The target is a HIT domain-containing protein from Mycobacteriales.

Target sequence: MSHTCVFCNIISADEPAIRVFETETVLAFLDARPVSRGHTLVVPKRHATNLDGLENHEGAEMFRVGTLIAGALRRCDIAADGVNILVNDGRAAGQTVFHSHLHVVPRHSGDKAKFAAGLLARRAVELEEAGASIRSQL

Starting antibody Fv: VH: QVQLVQSGAEVKKPGASVKVSCKASGYMFIHYAINWMRQAPGQGLEWMGWILVFSGKTKYADKFQGRVTFTLDTSISTAYMELSRLRSDDTAVYYCARLGLGINAFAYWGQGTLVTVSS VL: DVVMTQSPLSLPVTLGQPASISCRSSQSLDGKRDGTTLHWYLQKPGQSPQLLIYKVSNRASGVPDRFSGSGSGTDFTLKISRVEAEDVGVYYCMQKSVYPPTFGQGTKLEIK

Structure prediction before any mutation:
């Protein structure tokens, strides 16, 4: 049990999170500092620092769950018009939590300026309501 | 307006069991674990463990492993702590608590339940 | 388990004067990405604990700015710049950096 990894603490419930989906291998929960409402993280339950540390079945399951979340984001009240799915792997790519994770970020038509502002502000809005909405579509 | 409301005080004999309830309101119960602590008279606080409402998974402090059980009734947003084979040194106020999102600290506490174990 | 040692255990203070409470851990609580999870609670007479300071130095919602926290490694301090009557109670430090979470033994603050 890692006390120095926030995602490990979320997995072990030592740190709270708005959970939306879980398998034996992965956990999906809302980013507490989202770029946009509904920004979801998919993490392996086993601590793997980066992509090289993932087993093939872990990476496959993370992406599969990412696509389920992306679909839910389109169908729920977030009503995403598109979704970015990305991994920041390594400090140079902007990784700040060294527990590998997939970002699932909702996008809306014409949102470039709002999205850029969200990257800077990273402000949580209605996390519990967003989580309930996403879960209702899974 | 997060609230955790606990069941009333109990008096028990050694060897018995006690079950304390903790009813949550003002937030989405499924999103958070419920933690349990106790405080013996005139002493400090002691962490007993947690139950994760999302999955029902539990974690018990080593001292209580085998004697404590956490359960849920999600239909009424209620968590329970049952402590068995009570001893006189189990006399304490028992608290349920929830972490505050993003601060990793117990931000919300129940009012406490006094359990007295006497022969 | 990490032992949290508070000093003093009893702290009589004159109204309006400053107060300082020390908390020392038996091992370093320095965290990497999630910060040092060293917290301070106040338990007023007859009440449940209430969060005052989280992650060393952050005031919880509604906590007056006369309360401040500081420290790192094994040494942490809670300060009250001017003690008021409502500050009476028992102060606890608590750590969640190392499993299991553990509390200090408490510091009882009283008005002289």
């Amino acid at each position: 049990m890692s006390h120095t990894c926030v995602f490990c603490n979320i997995i072990s419930a030592d740190e709270p999170a708005i959970r939306v989906f879980e398998t034996e291998t992965v956990l999906a929960f809302l980013d507490a500092r989202p770029v946009s409402r509904g920004h979801t993280l998919v993490v392996p339950k086993r601590h793997a620092t980066n992509l090289d540390g993932l087993e093939n079945h872990e990476g496959a399951e993370m992406f599969r769950v990412g696509t389920l979340i992306a679909g839910a984001l389109r169908r729920c009240d977030i009503a995403a018009d598109g979704v970015n799915i990305l991994v920041n792997d390594g400090r140079a790519a902007g990784q700040t939590v060294f527990h590998s994770h997939l970002h699932v970020v909702p996008r809306h038509s014409g949102d470039k300026a709002k999205f850029a502002a969200g990257l800077l502000a990273r402000r949580a809005v209605e996390l519990e309501e967003a989580g309930a909405s996403i879960r209702s579509q899974l | 307006q997060v609230q955790l409301v606990q069941s009333g005080a109990e008096v028990k004999k050694p060897g018995a069991s006690v079950k304390v309830s903790c009813k949550a309101s003002g937030y989405m119960f499924i999103h958070y674990a419920i933690n349990w602590m106790r405080q013996a008279p005139g002493q400090g606080l002691e962490w007993m463990g947690w139950i994760l409402v999302f999955s029902g998974k539990t974690k018990y402090a080593d001292k209580f492993q085998g004697r404590v059980t956490f359960t849920l009734d999600t239909s009424i947003s209620t968590a329970y702590m049952e402590l068995s084979r009570l001893r006189s040194d189990d006399t304490a106020v028992y608290y349920c608590a929830r972490l505050g999102l993003g601060i990793n600290a117990f931000a919300y506490w129940g009012q406490g339940t006094l359990v007295t174990v006497s022969s | 388990d990490v032992v949290m040692t508070q000093s003093p255990l009893s702290l009589p203070v004159t109204l309006g004067q400053p107060a300082s409470i020390s908390c020392r851990s038996s091992q370093s609580l320095d965290g990497k990405r999630d910060g040092t999870t060293l917290h301070w609670y106040l338990q007023k007479p007859g009440q449940s604990p209430q969060l005052l300071i989280y992650k060393v130095s952050n005031r919880a919602s509604g906590v007056p700015d006369r309360f401040s926290g500081s420290g790192s490694g094994t040494d942490f301090t809670l300060k009250i710049s001017r003690v008021e009557a409502e500050d009476v109670g028992v102060y606890y430090c608590m750590q969640k950096s190392v499993y299991p979470p553990t509390f200090g033994q408490g510091t009882k603050l009283e008005i002289k």

All structures and binding effects described here are predicted by computation, not measured in a laboratory.

The first candidate changes H:arginine 98 to isoleucine, L:threonine 37 to tyrosine and L:tyrosine 99 to serine (H: and L: mark the heavy and light chains, target residues have no prefix, and each chain is numbered sequentially). It ranks better than the start and becomes the template, the design on which further replacements are made. L:Tyr37 hydrogen-bonds to Glu15, whereas the shorter threonine has no stable partner, and H:Asn104 gains a bond to the Asp14 backbone. The other replaced positions make little or no contact, so the tyrosine is a plausible contributor, though it is not isolated here.

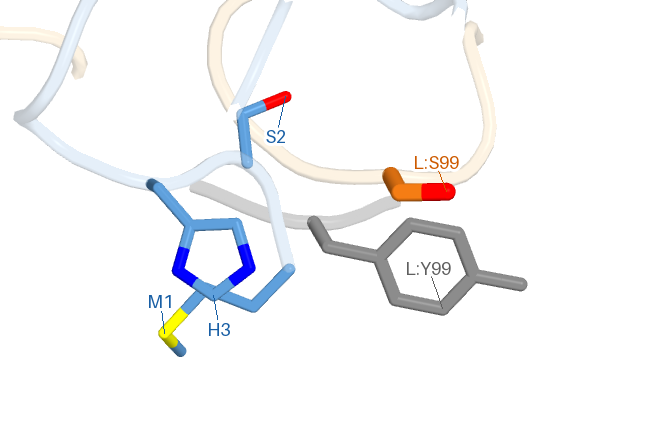
L:tyrosine 99 to serine beside Met1, Ser2 and His3, with the old side chain gray, the new one orange and target residues blue. Only one of the repeated predictions is pictured each time, with dashes for its possible hydrogen bonds; a bond that most other predictions lack is treated as absent in the text.

Changing L:lysine 32 to serine in CDR-L1 is predicted to be advantageous. The lysine rests against Thr4, while the serine has no lasting contact in this model. Losing a contact does not explain the gain, although a small residue may suit the loop better. This candidate becomes the template.

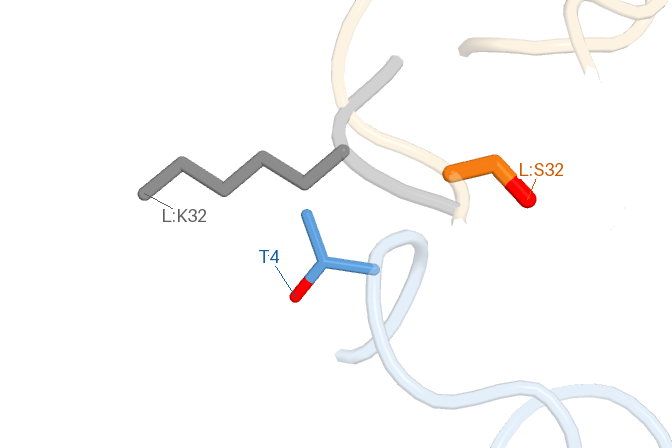
L:lysine 32 to serine near Thr4.

With H:methionine 28 to threonine, H:leucine 101 to glycine and L:arginine 33 to tyrosine, predicted affinity falls sharply. In the template, H:Met28 lies against the helix residues Glu128, Glu129 and Ala132, H:Leu101 covers Pro16, Ala17 and Ile18, and L:Arg33 bonds to the Thr96 backbone. The candidate cannot be placed reliably, so lost nonpolar packing is only an inferred cause. The template stays.

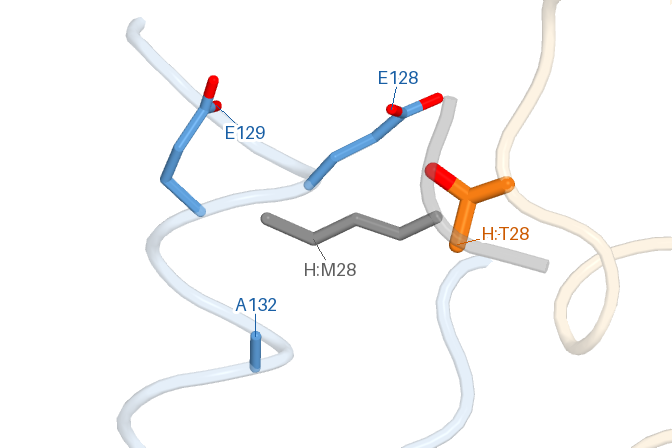
H:methionine 28 to threonine with Glu128, Glu129 and Ala132.

The next candidate combines H:phenylalanine 54 to methionine, H:leucine 99 to aspartate and L:glycine 31 to arginine. It ranks far worse and is dropped. The template's H:Phe54 ring sits against Arg19, Val20, Phe21 and Arg135, H:Leu99 meets Pro16, and L:Gly31 grazes Thr4. No dependable pose emerges, but removing the ring and putting a charge beside proline could both be costly.

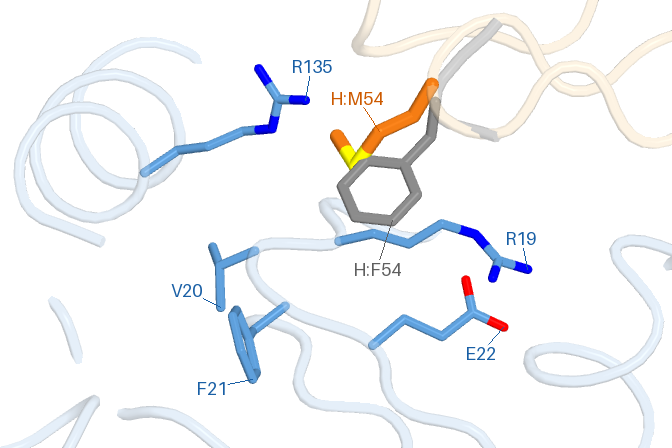
H:phenylalanine 54 to methionine, laid onto the template's pose, with Arg19 through Glu22 and Arg135.

On its own, L:aspartate 34 to threonine underperforms in silico, leaving the template unchanged. Both side chains lie against Val6, so the contacts do not account for the difference.

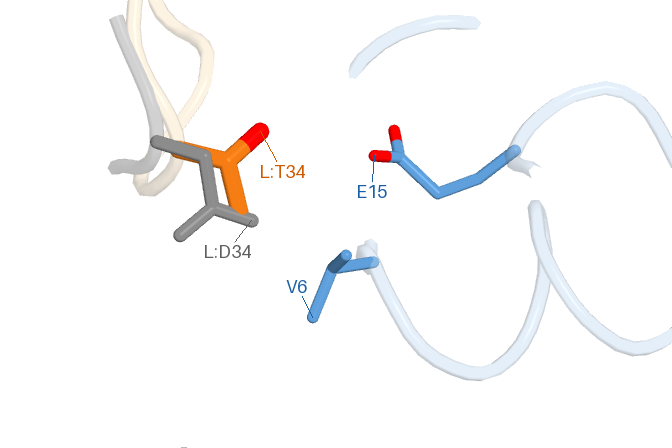
L:aspartate 34 to threonine with Val6 and Glu15.

Together, H:phenylalanine 54 to tryptophan, L:arginine 33 to lysine and L:serine 99 to aspartate are predicted to be severely damaging, and none is kept. The binding geometry is uncertain. Tryptophan may be too large for the site between Arg19 and Arg135, lysine may not preserve the bond to Thr96, and aspartate may repel Asp14, which the serine only brushes.

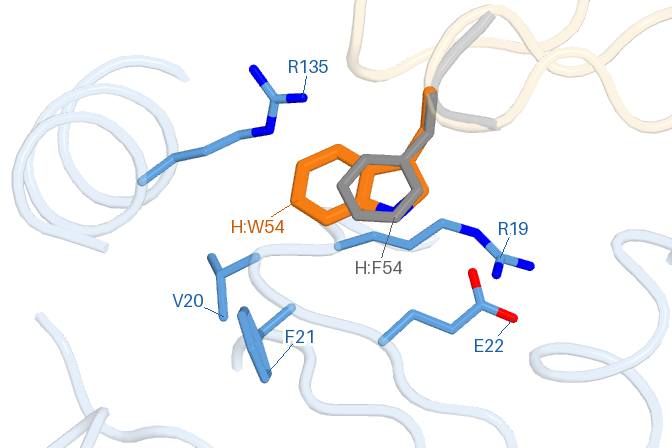
H:phenylalanine 54 to tryptophan, laid onto the template's pose, with Arg19 through Glu22 and Arg135.

A candidate carrying H:isoleucine 103 to glutamate, L:arginine 33 to tyrosine and L:aspartate 34 to threonine outperforms the template in silico. In place of the arginine's bond to the Thr96 backbone, L:Tyr33 lies against Thr4 and Val6 and hydrogen-bonds to Asn9 and Glu15. L:Thr34 gives up the Val6 contact, and neither residue at H:103 steadily engages the target. Since the threonine alone ranks worse, the tyrosine is the likeliest source of the gain, though the others may act indirectly. All three enter the template.

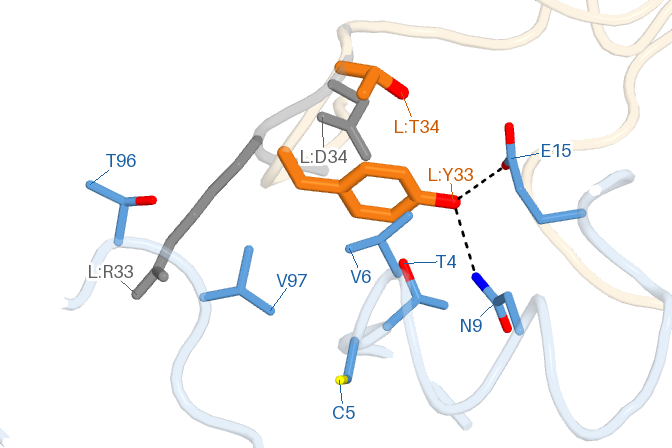
L:arginine 33 to tyrosine and L:aspartate 34 to threonine among target residues including Thr4, Val6, Asn9, Glu15 and Thr96.

Changing L:tyrosine 37 to glutamine is predicted to weaken binding. The tyrosine both touches and hydrogen-bonds to Glu15; glutamine does neither, and H:Asn104 loses its bond to the Asp14 backbone. A polar group is apparently insufficient without the ring's reach and rigidity, and the tyrosine stays.

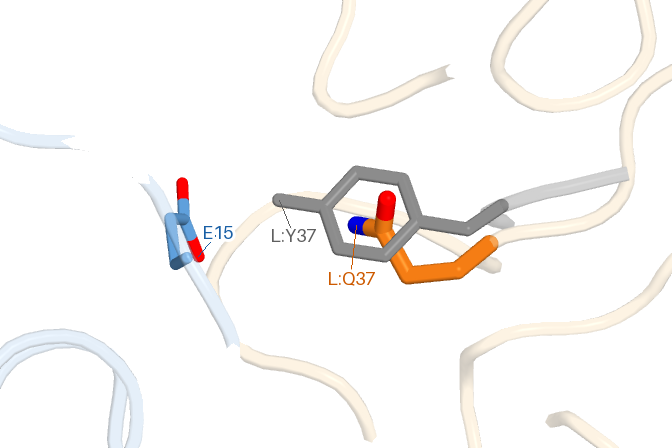
L:tyrosine 37 to glutamine beside Glu15.

The replacement of L:tyrosine 37 to threonine restores the starting residue and ranks worse. Again this position loses Glu15, and the bond from H:Asn104 to Asp14 disappears. This isolates a benefit of the tyrosine, which is retained, and suggests that it also helps position CDR-H3.

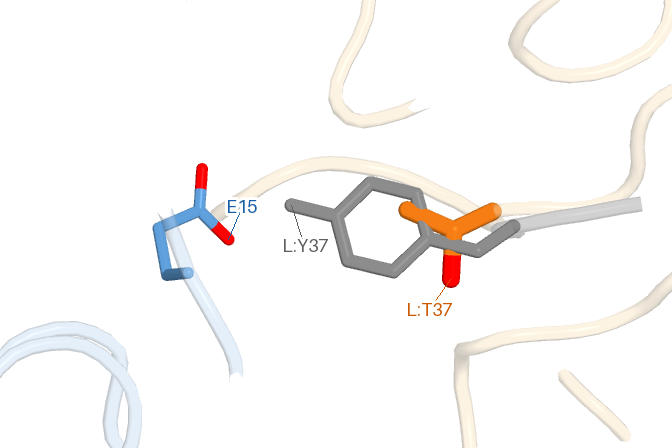
L:tyrosine 37 to threonine beside Glu15.

Combining H:tyrosine 27 to asparagine, H:leucine 99 to glutamate and L:tyrosine 33 to arginine makes predicted affinity fall steeply, so the template stands. With no trustworthy pose, the suspects are the charge introduced near Pro16 and the removal of the tyrosine that bonds to Asn9 and Glu15. H:Tyr27 only skims Glu128 but could support its own loop.

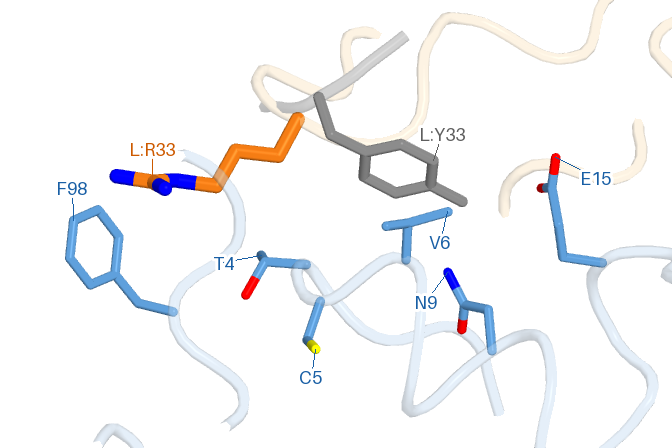
L:tyrosine 33 to arginine among target residues including Thr4, Val6, Asn9 and Glu15.

Changing L:tyrosine 33 to aspartate is predicted to be tolerated, ranking about level with the template. The tyrosine's contacts give way to a backbone-to-backbone hydrogen bond with Thr4. L:Thr34 now meets Val6, while H:Lys59 loses its salt bridge to Asp14. The loop seems to find a comparable alternative arrangement, and the template is unchanged.

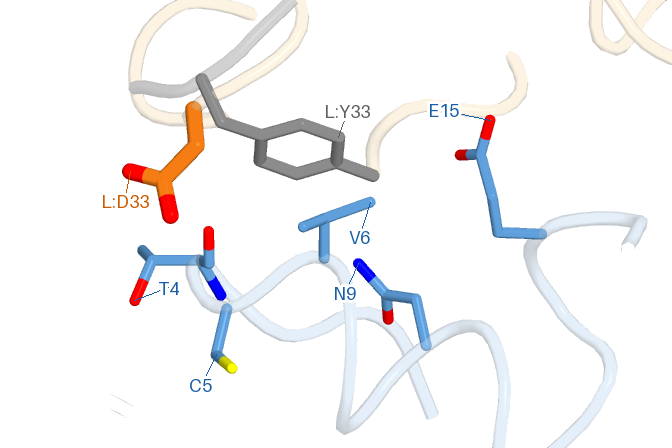
L:tyrosine 33 to aspartate with Thr4, Cys5, Val6, Asn9 and Glu15.

The candidate with H:tyrosine 27 to asparagine, L:serine 32 to threonine and L:serine 99 to phenylalanine underperforms heavily in silico and is set aside. In the current template L:Ser32 hydrogen-bonds to the Thr4 backbone, which threonine fails to do. L:Phe99 makes only glancing contact. Glu128 loses its bonds to H:Met28 and H:Tyr32, perhaps because H:Tyr27 normally holds CDR-H1 in shape. New packing of H:Trp50 on Ser12 and L:Thr34 on Val6 apparently does not compensate.

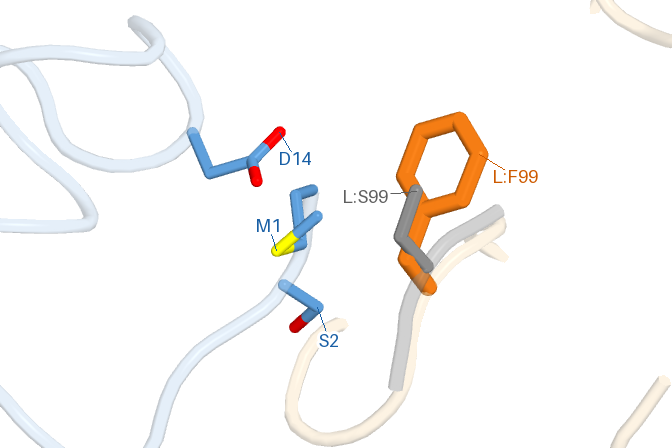
L:serine 99 to phenylalanine near Met1, Ser2 and Asp14.

Changing H:leucine 52 to aspartate, H:phenylalanine 54 to glutamate and H:glycine 100 to valine is predicted to weaken binding greatly, and the template is kept. H:Leu52 normally contacts Ala13 and Arg19, alongside H:Phe54. Acids might seem to suit Arg19 and Arg135, but these arginines may serve mainly as packing surfaces. Valine could also crowd Pro16 or strain CDR-H3. Without a reliable pose, these causes remain conjecture.

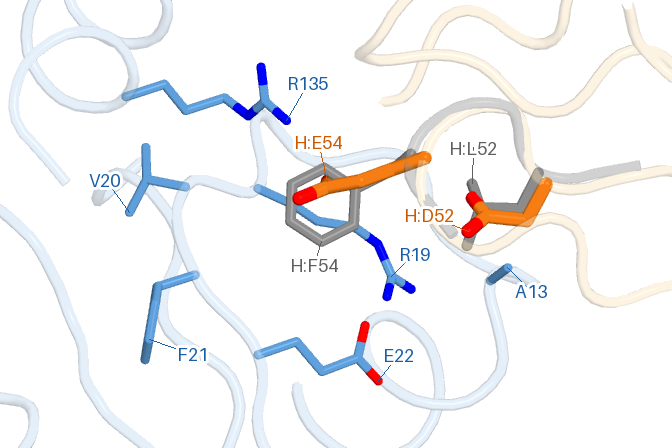
H:phenylalanine 54 to glutamate and H:leucine 52 to aspartate, laid onto the template's pose, with Ala13, Arg19 through Glu22 and Arg135.

Another candidate joins H:lysine 59 to histidine, L:tyrosine 33 to asparagine and L:tyrosine 37 to asparagine. It ranks worse and is not adopted. Histidine drops the salt bridge to Asp14, L:Asn33 merely brushes Thr4 through Val6, and L:Asn37 does not hold Glu15. H:Asn104 also loses its Asp14 bond and Pro16 packing. The shorter side chains probably fall short of the target's acidic loop.

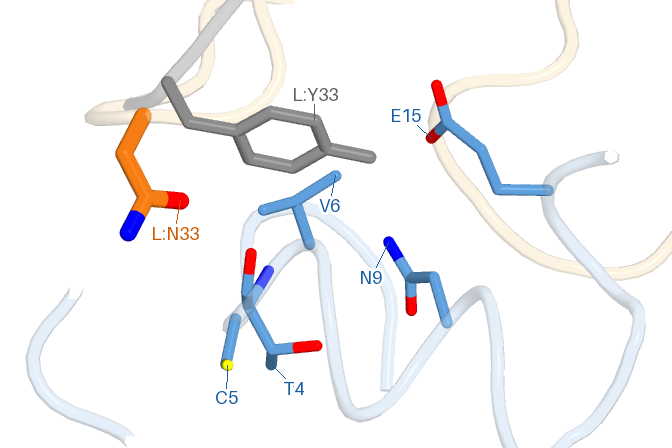
L:tyrosine 33 to asparagine with Thr4, Cys5, Val6, Asn9 and Glu15.

With L:tyrosine 33 to phenylalanine, predicted affinity falls. The ring lies against Thr4 and Cys5, and L:Thr34 takes up Val6, but the hydrogen bonds to Asn9 and Glu15 are gone. A ring here seems to need its hydroxyl, and the template keeps tyrosine.

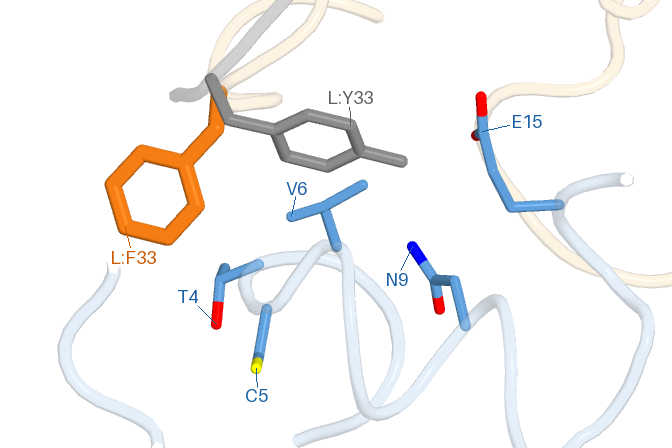
L:tyrosine 33 to phenylalanine with Thr4, Cys5, Val6, Asn9 and Glu15.

The combination of H:leucine 52 to isoleucine, H:serine 55 to isoleucine and L:serine 32 to leucine is predicted to be highly damaging and is discarded. Its placement on the target is unresolved. Side chains branched near the backbone might distort CDR-H2 beside Ala13, Arg19 and Glu22, and leucine lacks the hydroxyl with which serine can bond to Thr4.

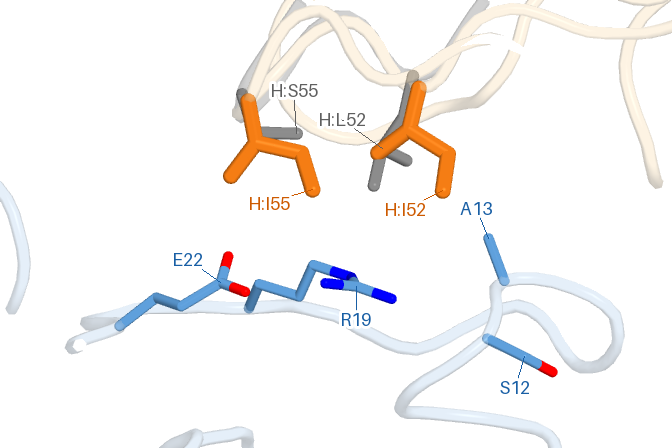
H:leucine 52 to isoleucine and H:serine 55 to isoleucine, laid onto the template's pose, with Ser12, Ala13, Arg19 and Glu22.

Taken alone, L:serine 32 to leucine ranks worse, and the serine stays. Leucine loses the Thr4 backbone bond and only grazes His3. Although L:Thr34 gains Val6, L:Tyr33 no longer bonds to Asn9 or Glu15, suggesting that bulk here displaces its neighbor. The milder penalty implies that the heavy-chain replacements add to the preceding candidate's loss.

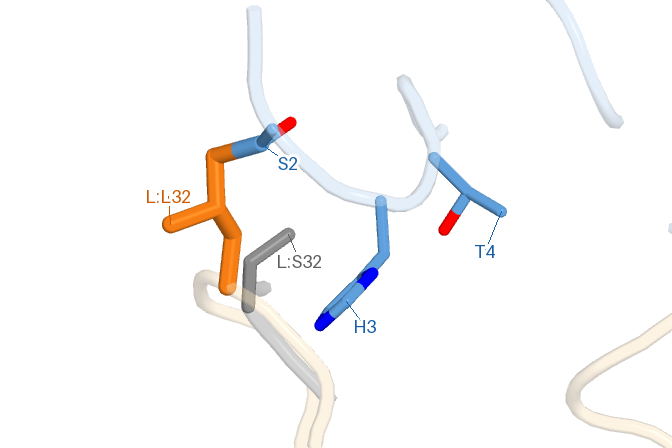
L:serine 32 to leucine near Ser2, His3 and Thr4.

The best design of the series is the seventh candidate, which differs from the start by H:Ile98, H:Glu103, L:Ser32, L:Tyr33, L:Thr34, L:Tyr37 and L:Ser99. It ranks far better than the start, and its interface is predicted with moderate confidence.

Its sequence: VH: QVQLVQSGAEVKKPGASVKVSCKASGYMFIHYAINWMRQAPGQGLEWMGWILVFSGKTKYADKFQGRVTFTLDTSISTAYMELSRLRSDDTAVYYCAILGLGENAFAYWGQGTLVTVSS VL: DVVMTQSPLSLPVTLGQPASISCRSSQSLDGSYTGTYLHWYLQKPGQSPQLLIYKVSNRASGVPDRFSGSGSGTDFTLKISRVEAEDVGVYYCMQKSVSPPTFGQGTKLEIK

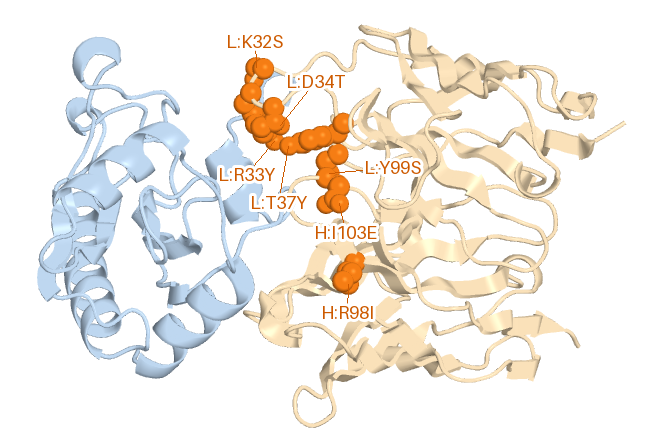
The whole final complex, with the target pale blue, the binder pale orange and side chains that differ from the start as orange spheres.

Against this target, the predictions favor polar side chains that reach Asp14 and Glu15. The clearest case is L:Tyr37 on Glu15, where glutamine and threonine both rank worse. H:Asn104, H:Lys59 and L:Lys96 complete that modelled network. At L:33, tyrosine bonding to Asn9 and Glu15 is preferred to phenylalanine, although aspartate does about as well through a different arrangement. At L:32, beside Thr4, a small serine is favored over lysine or leucine.

Elsewhere the predictions favor keeping the heavy chain's nonpolar and aromatic surface: H:Leu99 and H:Leu101 over Pro16 through Ile18, H:Leu52 against Ala13 and Arg19, and H:Phe54 across Arg19 through Glu22 and Arg135. H:Met28, H:Ile30, H:His31 and H:Tyr32 hold the helix from Glu128 to Arg135, possibly supported by H:Tyr27. The rankings argue against acids at H:52, H:54 or H:99, against shrinking H:Tyr27, H:Met28 or H:Leu101, and against reshaping CDR-H2 even with other hydrophobic residues. These heavy-chain cautions all come from combined replacements, so they are less certain for any single position than the light-chain preferences.